# Redesigning a minibinder for MutT

The target is DNA mismatch repair protein MutT from Actinomycetes.

Target sequence: MDIRVAAYGVIVDNDRILLAHWNEGGRSGWTLPGGGIDPGEDPVDAVVREIAEETGYEAVAGDLLGIDSHIVPAEARFVEDAGPLHALRIVYRASVVGGTLTNELDGTTDEARWFPLHSIPSRRVELVNVALGMAGLA

Starting minibinder: QELTLAEKLGIKEDFIEEMELEFYKFLKEIKKQVKENPDLLKDPEKAAKEFAKIFKKIVGIDKKESKEFEKIAEKKIEKYLEKLLEENQ

In silico complex, binder last:
């Protein structure tokens, strides 16, 4: 069984949450800033790096909110002849301490945006719902 | 040297994981629909083709290169339907 580990940030300021939009391959949807942990990288460093890459912000990780754990059975794996995947998603509370939100006006790259907690987009991955629950915000 | 699936689709490896999680949810929905309409099992290849098109729309991959993704999904769904057919014997 393969194991993958990723780290994500719940960033809330003035009743707004920071989400990242990913549209590579034509898909449109909102998720938490974050991603896979590089070899030898601590989870807190991974989430800070991914936030900077995806949003332009300098952030610090705060409390560990939880770890989301899923098994993807072999029949759902897209890689040929892959075994089951154990996906571990580490969720931190995080705060912006510097930088500016980066958006490309004419690009197709990832986008980040603040949303009011009462108006989070319906086009979002389930991780957002899980993380809001961990943070006591849903 | 073969390109990874993520390289073929022009997307991040982390996205493949999210797609696999969504696909797992979709397979459970397929099982539910087959229970309600067992006639889908009469032609698993045809049903798999139609389900793969639906899944591709759900995940929003609409680039020309996404035919590889649709083919992979179709193959996986057909195998799943054949498994369900064996379970109903």
């Amino acid at each position: 069984m393969d194991i993958r580990v990723a780290a994500y940030g719940v960033i809330v300021d003035n009743d707004r949450i920071l989400l990242a939009h990913w549209n590579e391959g034509g898909r449109s949807g909102w998720t938490l800033p974050g991603g896979g942990i590089d070899p030898g990288e601590d989870p807190v460093d991974a989430v800070v790096r991914e936030i900077a890459e995806e949003t332009g912000y300098e952030a610090v990780a705060g409390d560990l909110l939880g770890i989301d754990s899923h098994i993807v059975p072999a029949e759902a794996r897209f890689v040929e002849d892959a075994g089951p995947l154990h996906a571990l998603r580490i969720v931190y509370r995080a705060s912006v301490v510097g930088g500016t939100l980066t958006n490309e006006l004419d690009g197709t790259t990832d986008e980040a945006r603040w949303f009011p907690l009462h108006s989070i987009p319906s086009r979002r991955v389930e991780l957002v719902n899980v993380a809001l629950g961990m943070a006591g915000l849903a | 040297q073969e390109l990874t699936l993520a390289e073929k689709l022009g997307i991040k490896e982390d996205f493949i994981e999210e797609m696999e999680l969504e696909f797992y949810k979709f397979l459970k929905e397929i099982k539910k629909q087959v229970k309600e309409n067992p006639d889908l099992l009469k032609d698993p290849e045809k049903a798999a083709k139609e389900f793969a098109k639906i899944f591709k729309k759900i995940v929003g991959i609409d680039k020309k290169e996404s035919k590889e993704f649709e083919k992979i999904a179709e193959k996986k769904i057909e195998k799943y339907l054949e498994k369900l057919l064996e379970e109903n014997q």

All structures and outcomes here are computed predictions, not measurements.

## F15I

Q: What happens when Phe15, in the binder's second helix, becomes isoleucine?

A: The replacement is expected to make little difference, so the starting design remains the parent. Phe15 rests against the target's Trp22, and isoleucine keeps that contact while also reaching Thr31. An aromatic ring seems unnecessary here.

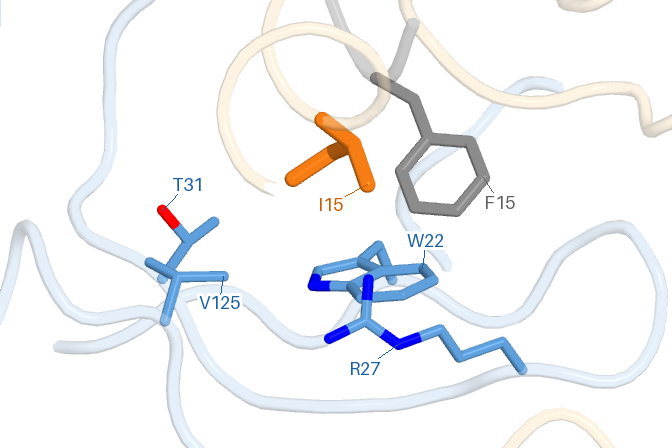
F15I near target Trp22, Arg27, Thr31 and Val125, with the old side chain gray, the new one orange and target residues blue. Here and below, any dashes link polar atoms that lie close in one sampled model; only those that persist from model to model count as bonds in the text.

## K25L and F55H

Q: How does the binder fare with K25L in helix 2 and F55H in helix 4?

A: No real change is expected, and the parent stays. Lys25 only grazes the target's Glu126, whereas leucine lies against His70. Histidine at 55 gives up phenylalanine's contact with target Phe78. The binder also shifts, so gains and losses may cancel.

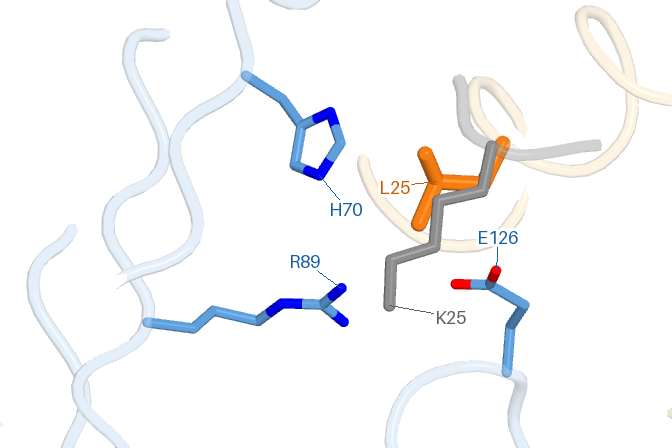
K25L near target His70, Arg89 and Glu126, with the old binder overlaid on the new pose.

## E2D

Q: Does shortening Glu2, in the binder's opening loop, matter?

A: E2D is expected to help, and this mutant becomes the parent. Neither side chain touches the target steadily, so direct contacts don't explain the gain. Elsewhere, binder Leu5 reaches target Val79, and binder Lys63 forms a hydrogen bond to the backbone of Gly25.

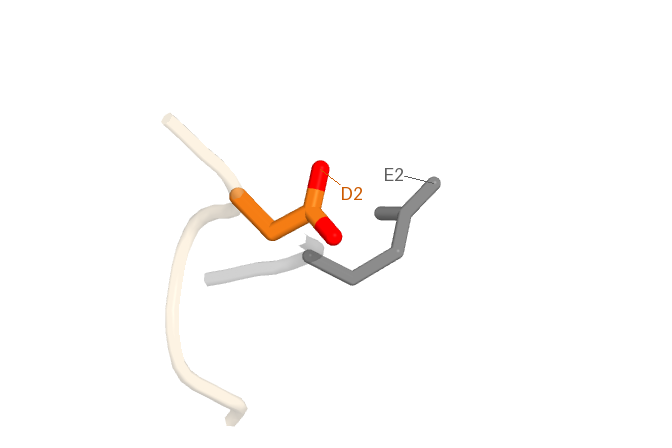
E2D, with the old binder overlaid on the new pose and no target residue close enough to draw.

## K63M

Q: What if Lys63, in a binder loop, becomes methionine?

A: This is expected to hurt, so the parent keeps lysine. Lys63 lies along the target's Gly25, Gly26 and Arg27 and hydrogen-bonds to the Gly25 backbone. Methionine has no amine to donate that bond and touches only Gly25, which may be the cost in this setting.

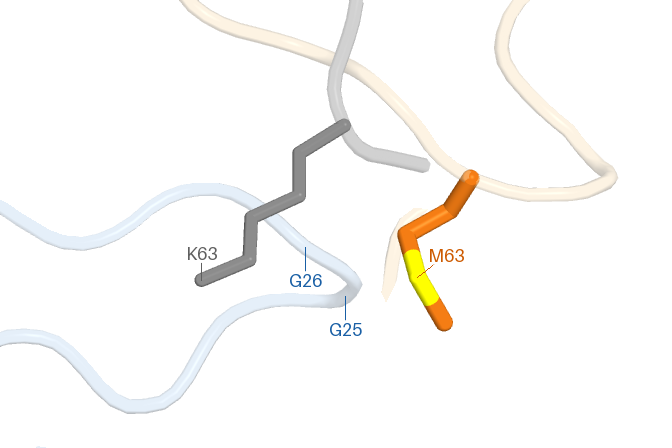
K63M near target Gly25 and Gly26, with the old binder overlaid on the new pose.

## E20Q and K76Q

Q: What comes of neutralizing two binder charges, with E20Q in helix 2 and K76Q in helix 5?

A: The pair is expected to hurt and is dropped. Glu20 forms a salt bridge with the target's Arg77 and hydrogen-bonds to the backbone of Phe78 and Val79. Glutamine reduces the bridge to a hydrogen bond and loses Val79. Gln76 keeps lysine's bond to the Arg77 backbone and adds one to that of Glu75. The lost charge pair is a plausible cause, though both residues change and the pose moves.

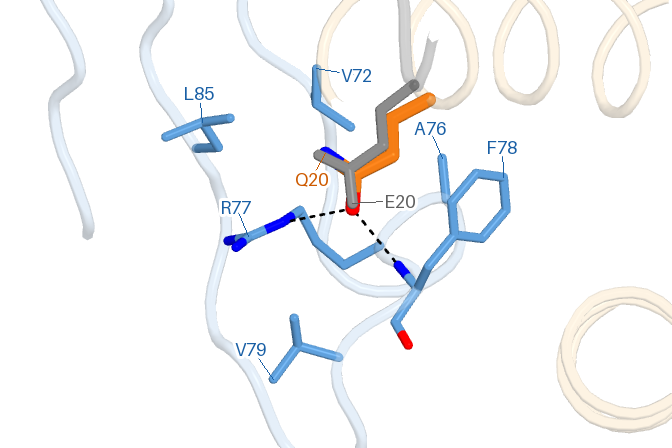
E20Q near target Val72, Ala76, Arg77, Phe78, Val79 and Leu85.

## L21I and K63M

Q: How does K63M do alongside L21I in helix 2?

A: Together they are expected to help, and both enter the parent. Leu21 touches the target's His70, Val72 and Arg89, while isoleucine keeps only His70. Met63 leaves lysine's place along Gly25 to Arg27 and meets Asn23. Meanwhile, binder Asp14 gains a hydrogen bond to target Tyr8, and binder Glu18 bonds to the backbone of Glu126 and Leu127.

Since K63M alone is unfavorable, Ile21 seems to tip the balance, perhaps by letting the helix settle differently. It is never tried without Met63.

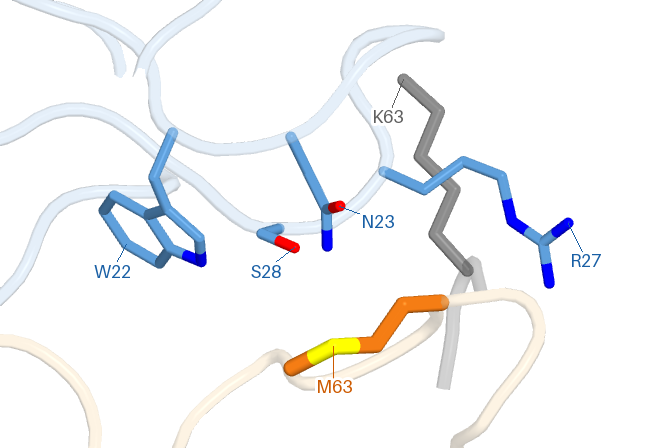
K63M near target Trp22, Asn23, Arg27 and Ser28, with the old binder overlaid on the new pose.

## F23I and D62G

Q: What about F23I in helix 2 combined with D62G in a binder loop?

A: These replacements are expected to hurt, and neither is kept. Ile23 still meets the target's Ala76 and Phe78, as phenylalanine does. Gly62 loses the backbone hydrogen bond between Asp62 and target Arg27, and merely brushes Ser28 and Arg123. A smaller side chain at 23 or a looser loop could be responsible.

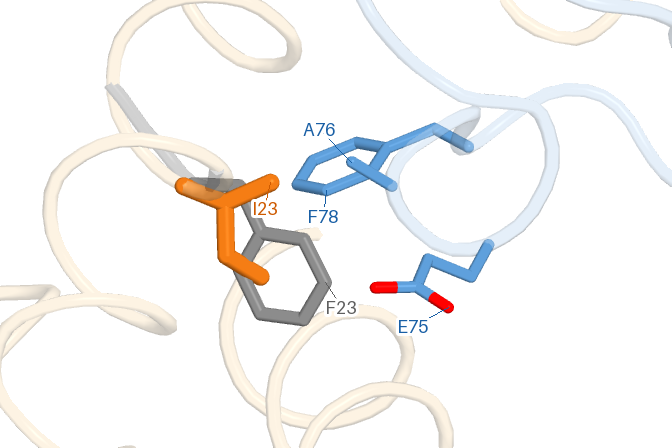
F23I near target Glu75, Ala76 and Phe78.

## I11M and Y24Q

Q: How does the binder respond to I11M, in the loop before helix 2, with Y24Q in that helix?

A: The mutant is expected to hurt badly, so the parent stands. Met11 reaches the target's Trp22 and Arg27, where isoleucine only skims Asn23. Tyr24 covers target Pro73 and Ala76; glutamine abandons Ala76 and hydrogen-bonds to His70 and the Ile71 backbone. Binder Asp14 also loses its links to Arg4 and Tyr8. The new contacts may be poor compensation for these and for the ring.

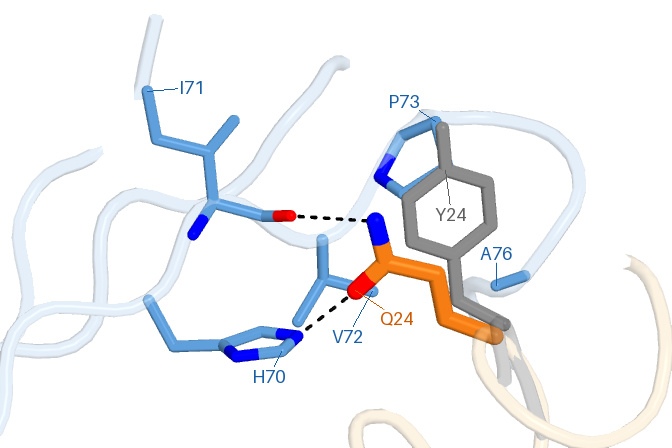
Y24Q near target His70, Ile71, Val72, Pro73 and Ala76.

## E17L and I21Q

Q: What follows from E17L and I21Q, a turn apart on helix 2?

A: Expect this pair to hurt a great deal; it is discarded. Leu17 touches the target's Arg4 and Leu85 but cannot make glutamate's salt bridge to Arg4. Gln21 still meets His70, though it brings a polar amide to a previously hydrophobic position. Binder Glu18 loses its bonds to the Glu126 and Leu127 backbone, suggesting that the helix sits less well.

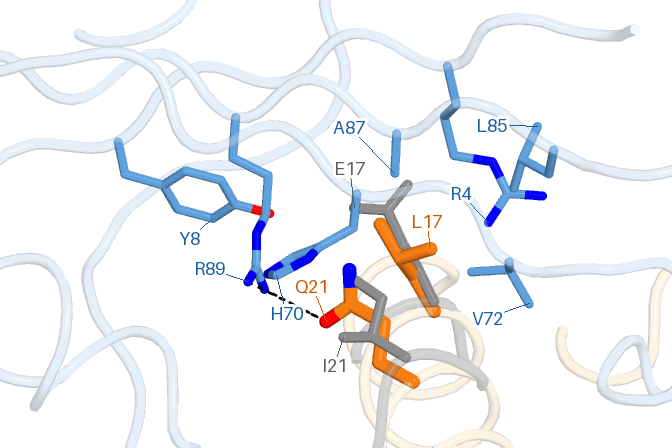
E17L and I21Q near target Arg4, Tyr8, His70, Val72, Leu85, Ala87 and Arg89.

## E22M

Q: Can methionine stand in for Glu22 on helix 2?

A: E22M is expected to hurt, so glutamate stays. Glu22 lies against the target's Glu126 despite their like charges, while methionine finds no steady partner. Binder Met19 also comes off target Phe78. The lost contacts may outweigh any relief from repulsion.

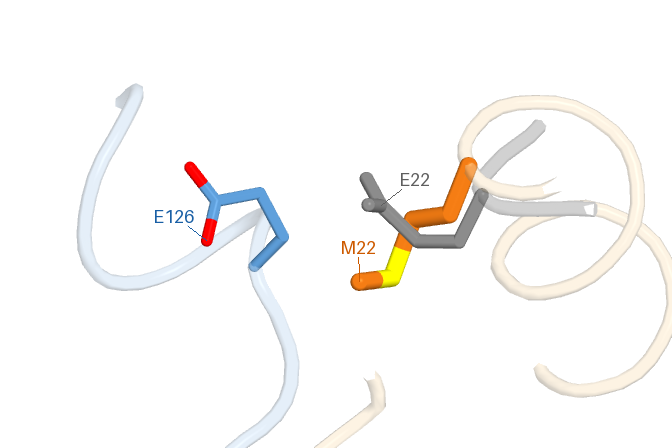
E22M near target Glu126.

## F15M and E18R

Q: What do F15M and E18R, both on helix 2, do together?

A: They are expected to hurt severely, and the parent is unchanged. Met15 keeps the target's Trp22 but loses Val125. Glu18 pairs with target Arg89 and accepts hydrogen bonds from the Glu126 and Leu127 backbone. Arginine can do neither job and turns to Tyr8 and Thr31. The charge reversal is the likelier culprit, although it is not isolated.

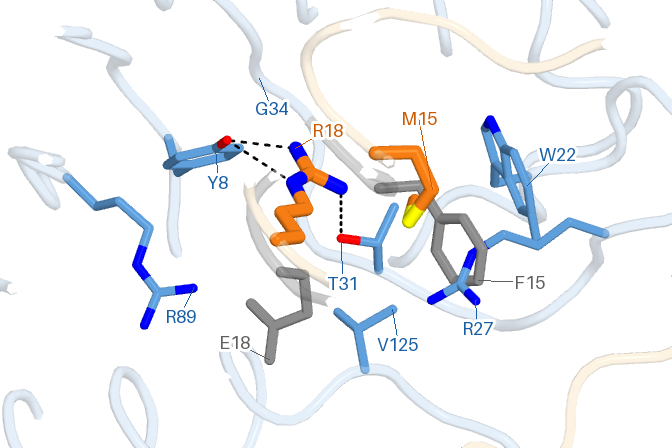
E18R and F15M near target Tyr8, Trp22, Arg27, Thr31, Gly34, Arg89 and Val125.

## F23Y

Q: What does adding a hydroxyl to the binder's Phe23 do?

A: F23Y is expected to hurt greatly and is left behind. Tyrosine touches the same target residues, Ala76 and Phe78, so its own contacts don't explain the drop. Binder Met19 loses Phe78, and binder Asp14 loses Tyr8. Possibly the hydroxyl is hard to accommodate in this hydrophobic cluster.

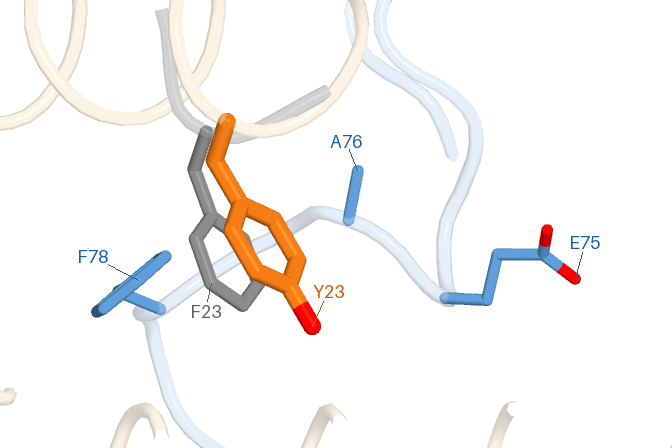
F23Y near target Glu75, Ala76 and Phe78.

## E20P and F55Y

Q: How about E20P in helix 2 with F55Y in helix 4?

A: This mutant is expected to hurt heavily and is not kept. Its position on the target is too uncertain to assign contacts. In the parent, both residues touch target Phe78, and Glu20 also pairs with Arg77. Proline removes that charge and tends to disrupt helices, a reasonable suspect, though tyrosine may contribute.

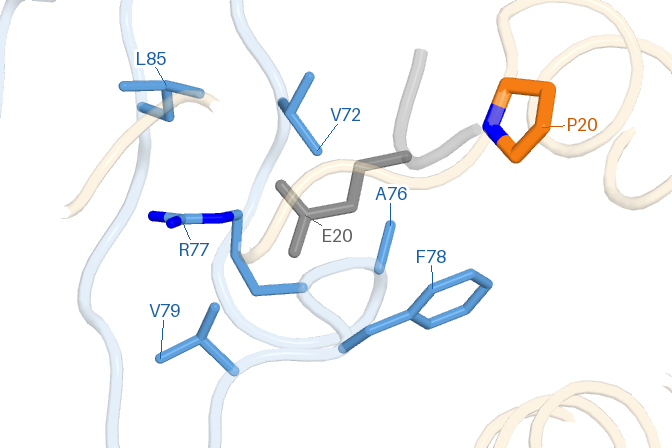
E20P near target Val72, Ala76, Arg77, Phe78, Val79 and Leu85, with the mutant overlaid on the parent's pose.

## F15L

Q: What if the binder's Phe15 becomes leucine?

A: The expected effect is negligible, and phenylalanine stays. Leucine loses the target's Trp22 and only just reaches Val125, while binder Asp62 gains a salt bridge to Arg123. As with isoleucine, the position appears tolerant of a smaller hydrophobic residue.

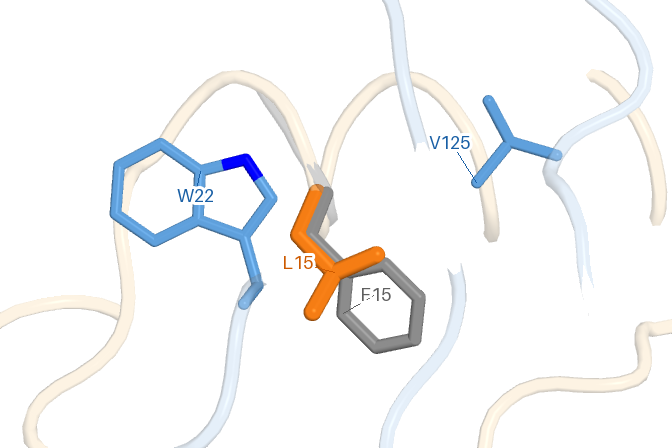
F15L near target Trp22 and Val125.

## E17I and I21M

Q: How do E17I and I21M fare on helix 2?

A: They are expected to neither help nor hurt, so the parent holds. Ile17 trades the salt bridge with target Arg4 for simple contact with Arg4 and Leu85. Met21 keeps His70 and adds Arg89. The bridge thus looks dispensable, which casts more suspicion on glutamine in the E17L and I21Q mutant.

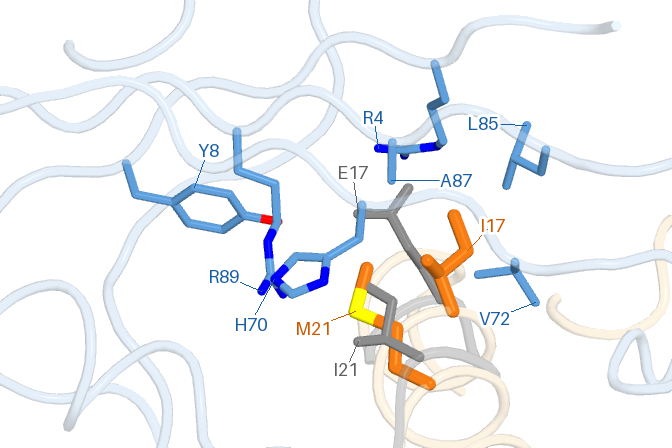
E17I and I21M near target Arg4, Tyr8, His70, Val72, Leu85, Ala87 and Arg89.

## E17V and F69L

Q: What results from E17V in helix 2 with F69L in helix 5?

A: The combination is expected to help and becomes the parent. Val17 leaves glutamate's partners, target Arg4 and Ala87, for Leu85, a natural match for a small hydrophobic side chain. Leu69 maintains phenylalanine's contact with target Phe78. Neither replacement is tried alone, so the credit cannot be divided.

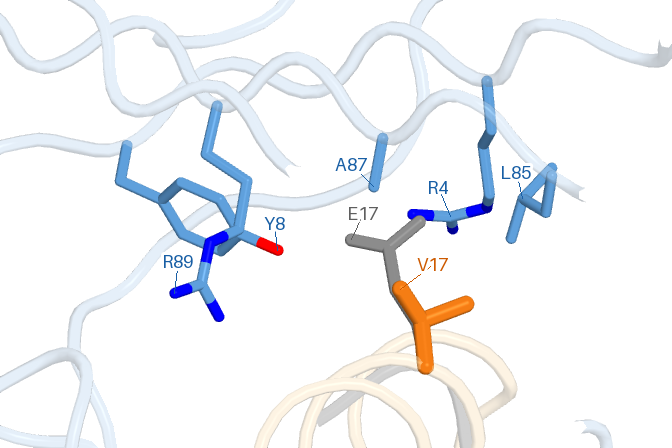
E17V near target Arg4, Tyr8, Leu85, Ala87 and Arg89.

## M19L

Q: Does leucine suit the place of Met19 on helix 2?

A: M19L is expected to hurt, so methionine remains. Leucine keeps the target's Phe78 and adds Trp22. However, binder Lys12 loses its hydrogen bond to the Gly34 backbone, Asp14 loses target Tyr8, and Phe15 loses target Val125. The branched side chain may nudge the helix out of place.

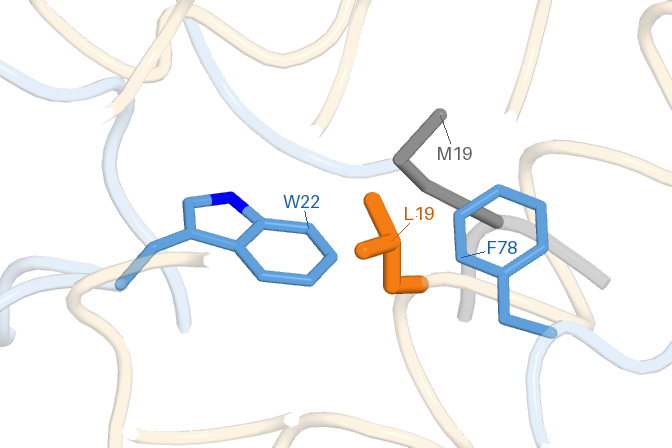
M19L near target Trp22 and Phe78.

## The resulting design

The best design carries E2D, E17V, L21I, K63M and F69L. It is predicted to be far better than the start, with a confidently modelled interface.

Final sequence: QDLTLAEKLGIKEDFIVEMEIEFYKFLKEIKKQVKENPDLLKDPEKAAKEFAKIFKKIVGIDMKESKELEKIAEKKIEKYLEKLLEENQ

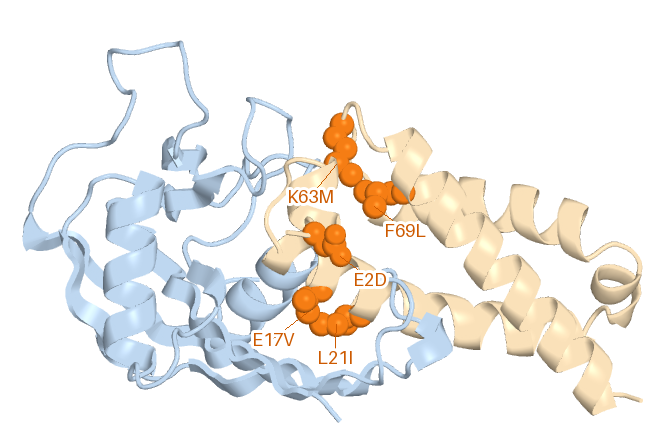
The final complex, with the target pale blue, the binder pale orange and the side chains that differ from the start as orange spheres.

## What MutT wants from a binder

The predictions favor a hydrophobic cradle for the target's Phe78, built from binder Leu5, Met19, Phe23, Phe55, Leu69 and Ile72, with Tyr24 covering the target's nearby Pro73 and Ala76. Along helix 2, they favor hydrophobic residues at 15, facing target Trp22; at 17, facing Leu85; and at 21, facing His70. Position 15 accepts several shapes, while 19 prefers methionine to leucine and 23 prefers phenylalanine to tyrosine.

They also favor binder acids opposite target arginines: Asp14 with Arg4, Glu18 with Arg89 and Glu20 with Arg77. Each adds hydrogen bonds to neighboring target residues. Binder Lys12 complements the target's Glu50 and Glu54, as Lys83 does Glu75, and binder Glu22 is better kept than swapped for methionine.

On evidence from paired replacements, the predictions argue against removing or reversing the charge at binder positions 18 and 20, putting proline in helix 2, or placing glutamine at 21 or 24. Extra contacts at one position are a poor guide: several unfavorable mutants gain them while losing the hydrogen bonds of Asp14 or Glu18.